# Mutating a nanobody against a bacterial acyl-CoA thioesterase

The target was a bacterial acyl-CoA thioesterase: MSDFHFSMPLRVRVRDLNYGGHVGNDVVLGYFQEGRAGYLGRIGGFSEVDIGGCGIILPEAHVNYRAEMFLGDELELKVRIGELGRSSMRMEYRLERAGEVTADGWTALVAFDYGRRRPVRLPQGFVEAVTRFETGEKDNE

The starting nanobody, numbered sequentially like the target, was: EVQLVESGGGLVQAGGSLRLSCVASGITLSDDLMAWYRQPPGNERDWVATIISRATFYADSVKGRFTVSRDNAKNTLYLQMNSLEPEDTATYYCWDDDRDIWGQGTLVTVSS

This is the structural model for those sequences.
Amino acid sequence: MSDFHFSMPLRVRVRDLNYGGHVGNDVVLGYFQEGRAGYLGRIGGFSEVDIGGCGIILPEAHVNYRAEMFLGDELELKVRIGELGRSSMRMEYRLERAGEVTADGWTALVAFDYGRRRPVRLPQGFVEAVTRFETGEKDNE
Amino acid sequence: EVQLVESGGGLVQAGGSLRLSCVASGITLSDDLMAWYRQPPGNERDWVATIISRATFYADSVKGRFTVSRDNAKNTLYLQMNSLEPEDTATYYCWDDDRDIWGQGTLVTVSS
Repeated sequence: MSDFHFSMPLRVRVRDLNYGGHVGNDVVLGYFQEGRAGYLGRIGGFSEVDIGGCGIILPEAHVNYRAEMFLGDELELKVRIGELGRSSMRMEYRLERAGEVTADGWTALVAFDYGRRRPVRLPQGFVEAVTRFETGEKDNE
Repeated sequence: EVQLVESGGGLVQAGGSLRLSCVASGITLSDDLMAWYRQPPGNERDWVATIISRATFYADSVKGRFTVSRDNAKNTLYLQMNSLEPEDTATYYCWDDDRDIWGQGTLVTVSS
């Protein structure tokens, strides 16, 4: 398992809290989505709707809740792609507060042609961008 | 050695049912993406169904009639085909996404 090469800051907002005064379990998936969007933009200007001629769908998500998060908490969200198939990939997430894990998990993602409504193969340019980023990004090639 | 082997094809009358199996050897199947494809005589190989984890996706032409499933304990992917039509006549292949490997295919012939 490699280290994470992408991270972004997040701050817990009032709207993130449930009735009990901590971040709702469902909100964590929203945090993961922010990280997914950031990751895709960083590796090549991609998005959930465009990874090079197709989009992605998210058939499964898995979350481990490690610690409660509260209003005003400063979080660091780390994101990586751990595995690539020909049409699918696994994106992994870790949320931290002051270096301690508060949540982690993963999502299955599938390259998807929205016009034809079917799974398709991951575009080659996308696979190359992921591979380059996850095996080490060079500033001055 | 890694192989996918399909079985369960044969001749069936329109309106009938068949269950195809795809047994993996040399690997342990996982919750990763697998799919069924079919190649009608004289035509290109067409997508039929995909399974990843417990999510399933179907071509419009088979939706409601075909069901993809798997049993990881038996190392087997299934395709249950109901309400078969002559247009379903094809060689059916299973495919593993991670390894990009195909089975040899099993022929299904649907007579009117």

Every structure and every effect on binding described here was predicted by computation, not measured.

## The CDRs and the target's Gly85 to Ser88 stretch

Round 1 combined T50Q, S53T and D97S. In the binder's CDR2, Thr50 had rested on target Pro119 and Ser53 had hydrogen-bonded to target Glu60. In CDR3, Asp97 had nestled against the target's Gly85 to Ser88 stretch, hydrogen-bonding to its backbone and to the Ser87 and Ser88 side chains. The variant ranked far below the starting design, which remained the incumbent. It could not be placed reliably on the target, and no single mutation could be blamed.

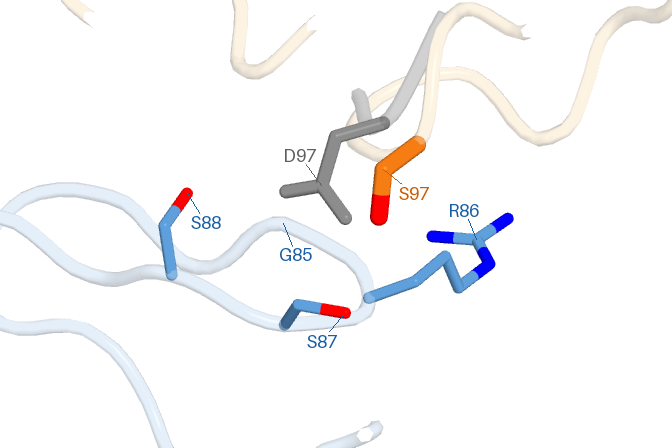
D97S laid onto the earlier pose beside target Gly85 to Ser88, with the old side chain gray, the new one orange and target residues blue. These views use one predicted model apiece and draw its polar contacts as dashes; the text counts only contacts that most of the models share.

Round 2 tried L33F, T50N and D97G. Besides Thr50 and Asp97, this replaced the binder's Leu33, a CDR1 residue lying against target Ser88 and Val110. The combination came out far behind in the prediction, with no dependable binding pose. Glycine has no side chain to supply the aspartate's hydrogen bonds, although the other mutations may also have contributed.

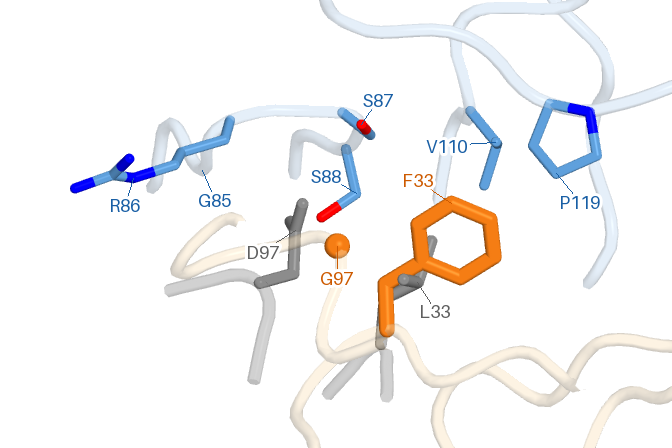
D97G and L33F with target Gly85 to Ser88, Val110 and Pro119.

Round 3 stayed within CDR3, making D97Y, R99N and D100E. Near Asp97, binder Arg99 had made no lasting contact, while Asp100 had formed salt bridges with target Arg86 and Arg121. Predicted affinity was much lower. The binder's placement was again uncertain, and replacement of Asp97 was the common thread so far.

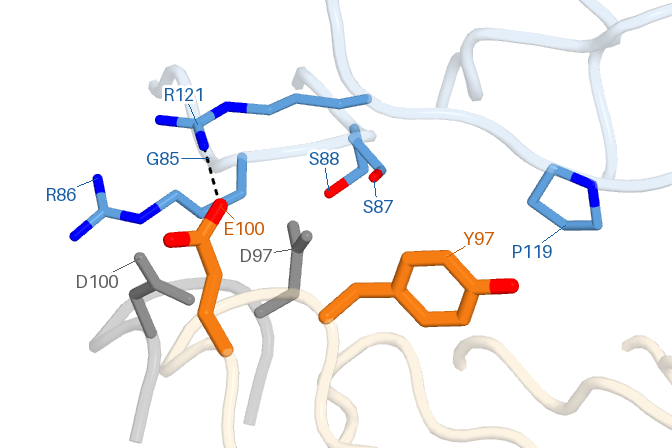
D97Y and D100E with target Gly85 to Ser88, Pro119 and Arg121.

## The hydrophobic surface around target Val110 and Ile57

Round 4 made L33S alone, replacing the leucine that touched target Ser88 and Val110. It scored below the incumbent. The serine kept no steady contact, binder Ser53 stopped packing against target Glu60, and binder Asp97 lost its hydrogen bond to the backbone of target Ser88. A small polar side chain probably could not cover the valine or brace the neighbouring loops as leucine had.

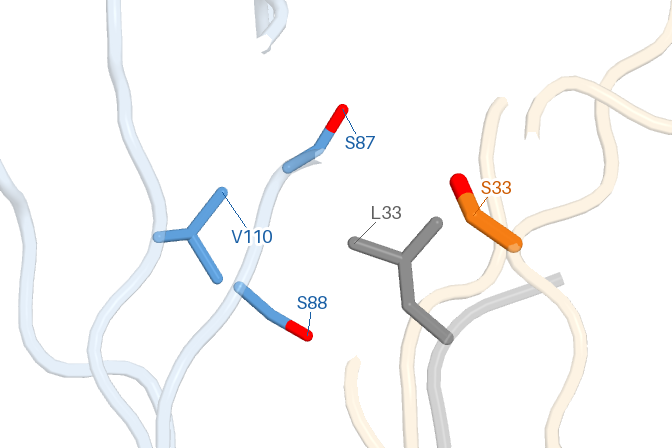
L33S with target Ser87, Ser88 and Val110.

Round 5 brought together L33I, I52V and D98E. Binder Leu33 and Ile52 had both leaned on target Val110, with Ile52 also reaching target Pro59, and binder Asp98 had sat near the like charge of target Glu83. The set was predicted to be very harmful. With no trustworthy pose, the cause remained open. Each mutation preserved chemical class, which suggested that side-chain shape or length mattered at one or more of these positions.

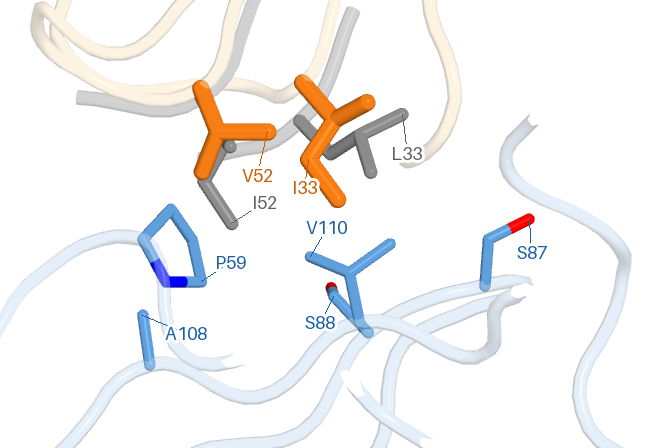
L33I and I52V with target Pro59, Ser88, Ala108 and Val110.

Round 6 introduced S53G, F57L and R99N. Binder Ser53 had bonded to target Glu60, Phe57 had spread across target Ile57, Phe112 and Pro119, and binder Arg99 had lacked a steady partner. This design ranked higher and became the incumbent, carrying all three mutations forward.

Binder Leu57 kept only the contact with target Ile57, Gly53 merely grazed target Glu60, and Asn99 found no partner. Elsewhere, binder Ile52 gained contact with target Ala108, while Thr50 left target Pro119 and Asp97 lost its bond to the backbone of target Ser88. The smaller residues may have let CDR2 settle differently on the hydrophobic surface, but no mutation was tested alone.

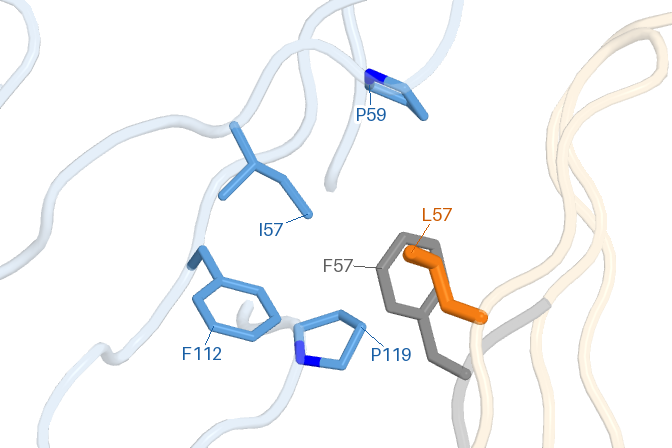
F57L with target Ile57, Pro59, Phe112 and Pro119.

## Polar contacts at target Arg86, Arg121 and Glu60

Round 7 tested D97N, changing the aspartate that hydrogen-bonded to target Arg86, Ser87 and Ser88. The variant scored far below the new incumbent and yielded no reliable pose. Asparagine is nearly the same size as aspartate, but it is neutral and exchanges an accepting oxygen for a hydrogen-bond donor. The target's backbone NH groups and serine hydroxyls therefore seemed to need a carboxylate.

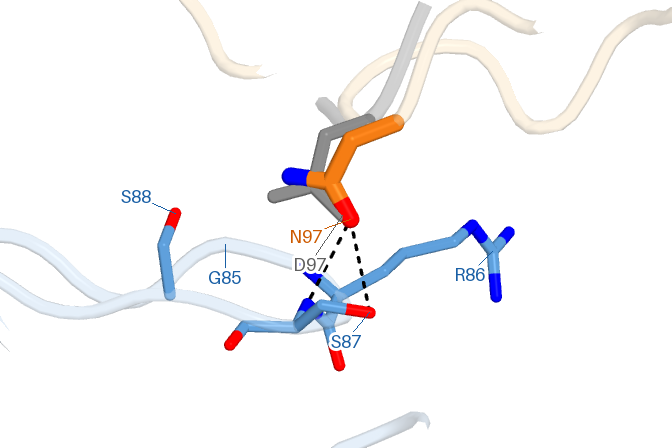
D97N with target Gly85, Arg86, Ser87 and Ser88.

Round 8 combined G53K, D97H and D100Y. In the binder, Gly53 had brushed target Glu60, Asp97 had held the target's Arg86 loop, and Asp100 had paired with target Arg86 and Arg121. In the prediction this variant came out far behind. Its contacts could not be read with confidence. Losing Asp97 might have sufficed, given round 7, although removing two acids and adding a lysine also made the binder more positive.

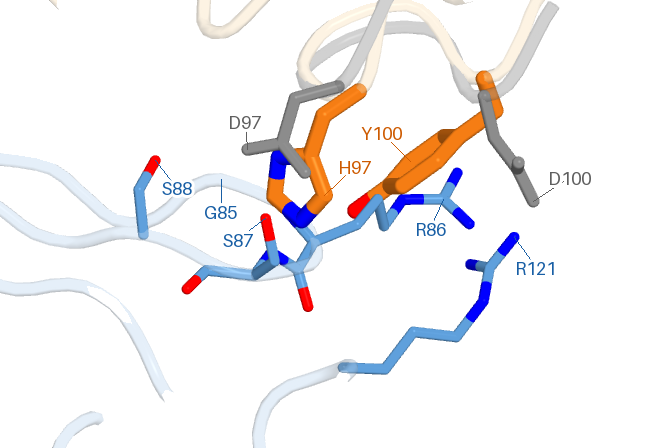
D97H and D100Y laid onto the earlier pose, with target Gly85 to Ser88 and Arg121.

Round 9 made only D100Q, at the aspartate salt-bridged to target Arg86 and Arg121. It ranked much lower. Gln100 touched both arginines and hydrogen-bonded to Arg121, and binder Asp98 gained a backbone hydrogen bond to Arg86. However, the salt bridges were gone, and binder Leu33 came away from target Ser88 and Val110. Neutral hydrogen bonds apparently could not replace charge pairing on this positive patch.

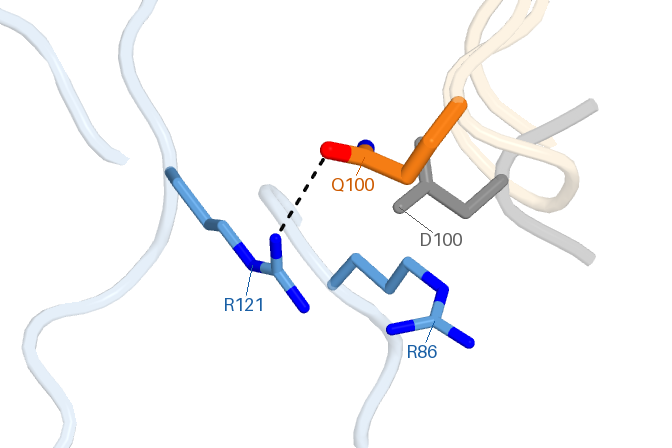
D100Q with target Arg86 and Arg121.

Round 10 took G53K by itself, replacing the glycine that lightly touched target Glu60. Predicted affinity was far lower. Lys53 formed a salt bridge with target Glu83, and CDR3 gained backbone hydrogen bonds to target Arg86, but binder Leu33 lost target Ser88 and binder Ile52 lost target Pro59. Accommodating the long side chain may have disturbed packing that was worth more than the new bonds.

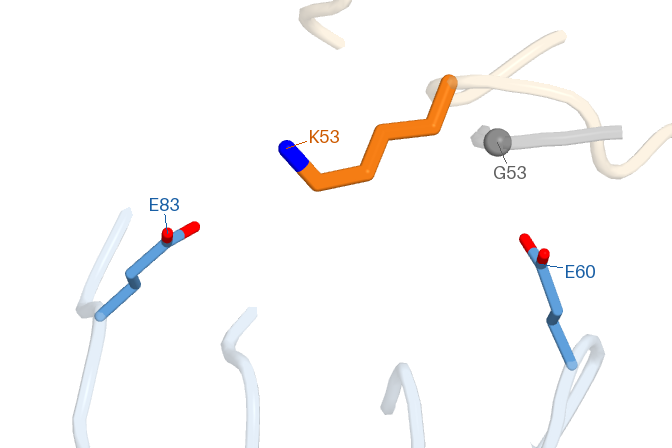
G53K with target Glu60 and Glu83.

## The strand bearing target Glu83

Round 11 made D98L. Binder Asp98, which had started out near target Glu83, only skimmed target Gly85 and Arg86 in the incumbent. The mutation was predicted to be helpful and was carried forward. Leu98 lay against Glu83, and binder Asp97 regained its hydrogen bond to the backbone of target Ser88. Leucine probably used the nonpolar stem of the glutamate while avoiding the repulsion an acid would face there.

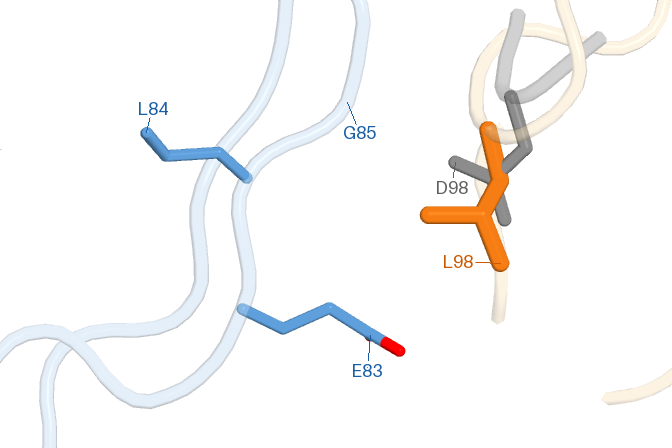
D98L with target Glu83, Leu84 and Gly85.

Round 12 applied D97Y alone to this incumbent, in which Asp97 bonded to the backbone of target Arg86 to Ser88 and to both serine hydroxyls. The result ranked far lower, and no convincing pose emerged. A bulky, neutral ring presumably could not reproduce that network, consistent with every other replacement at this position.

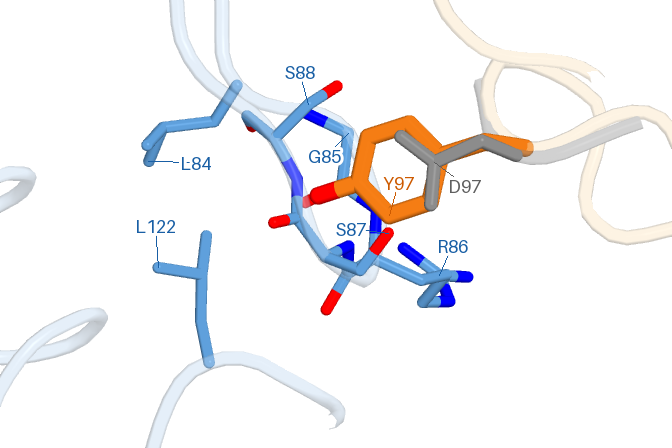
D97Y laid onto the earlier pose, with target Leu84 to Ser88 and Leu122.

Round 13 made D32L in CDR1, where the aspartate had sat close to the negative charge of target Glu83. It came out behind the incumbent in the prediction. Leu32 touched target Ser88 and Met89 and nothing was lost elsewhere, so the contacts did not explain the result. The exchange that had helped at position 98 did not transfer to this position.

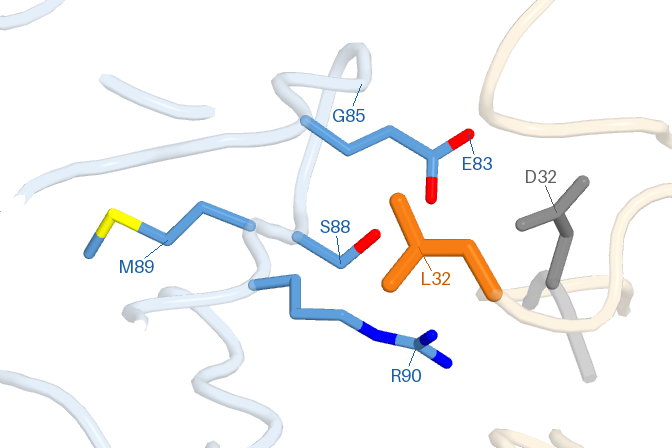
D32L with target Glu83, Ser88, Met89 and Arg90.

## Target Ile57 and the arginine patch

Round 14 tried L57R, at the binder leucine resting on target Ile57. It was predicted to be strongly harmful. Arg57 reached target Ile57 and Phe112, but binder Asp97 lost a hydrogen bond to target Ser87, and binder Asp100 lost its salt bridge with target Arg121. A charge probably suited this nonpolar surface less well than phenylalanine or leucine, and may have shifted the binder enough to disturb CDR3.

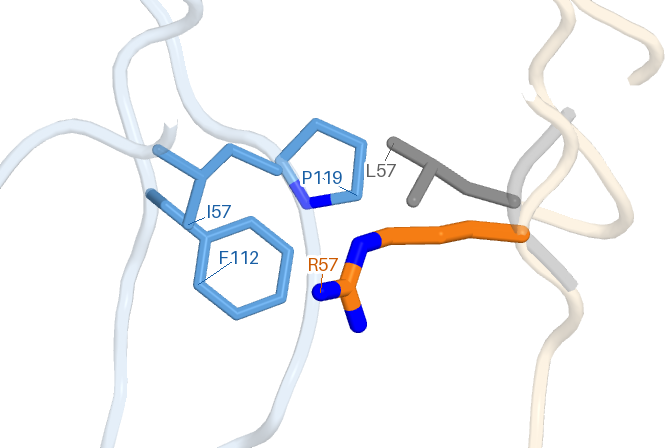
L57R with target Ile57, Phe112 and Pro119.

Round 15 combined G53P, W95D and D100G. Binder Gly53 had scarcely reached target Glu60, while Trp95 and Asp100 had both lain against target Arg86, with Asp100 also salt-bridged to target Arg121. The variant scored far below the incumbent.

Pro53 met Glu60, Asp95 formed a salt bridge with Arg86, and binder Trp102 came against that arginine, which Gly100 hardly touched. In CDR2, Ile52 lost target Ala108, Arg54 lost its backbone hydrogen bond to target Glu60, and Ala55 lost target Pro59. Both the missing Asp100 and a CDR2 constrained by proline were plausible causes, but the three mutations could not be separated.

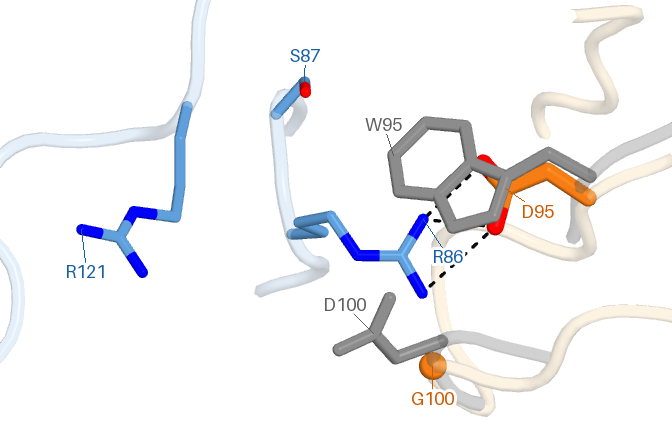
W95D and D100G with target Arg86, Ser87 and Arg121.

## The whole interface

The best design was the incumbent from round 11, carrying S53G, F57L, D98L and R99N. It ranked far higher than the starting nanobody, and its interface was predicted with confidence.

Its sequence was: EVQLVESGGGLVQAGGSLRLSCVASGITLSDDLMAWYRQPPGNERDWVATIIGRATLYADSVKGRFTVSRDNAKNTLYLQMNSLEPEDTATYYCWDDLNDIWGQGTLVTVSS

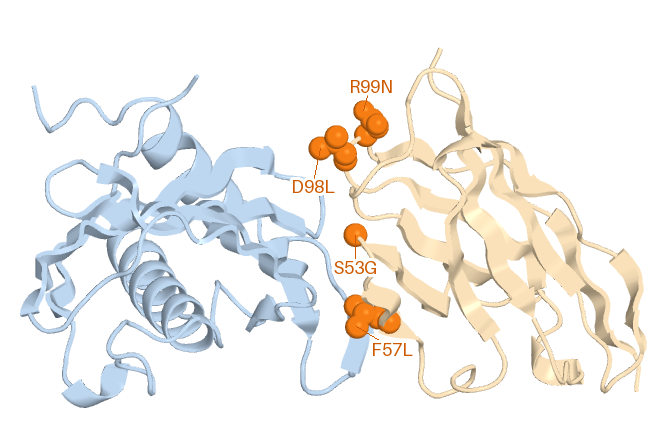
The final complex, with the target pale blue, the binder pale orange and the side chains that differ from the start as orange spheres.

The predictions most clearly favored two aspartates in the binder's CDR3: Asp97 to hydrogen-bond with target Arg86 to Ser88, and Asp100 to complement target Arg86 and Arg121. Even a neutral amide at either position ranked far lower.

They also favored nonpolar binder side chains nearby: Leu33 on target Ser88 and Val110, Leu98 along target Glu83, and Leu57 on target Ile57. Binder Ile52 covered target Pro59, Ala108 and Val110, though it was never varied alone, and the gain from Gly53, Leu57 and Asn99 belonged to the group. In the binder's framework, Trp47 lay against target Arg118 and Pro119, while Asp46 and Asp60 paired with target Arg118 and Arg117 respectively, but none of these was mutated.

The predictions argued against serine at binder position 33, leucine at 32, lysine at 53 and arginine at 57. On this target, a new salt bridge or extra contact did not by itself raise predicted affinity, and the designs that ranked higher kept Asp97, Asp100 and the packing around target Val110.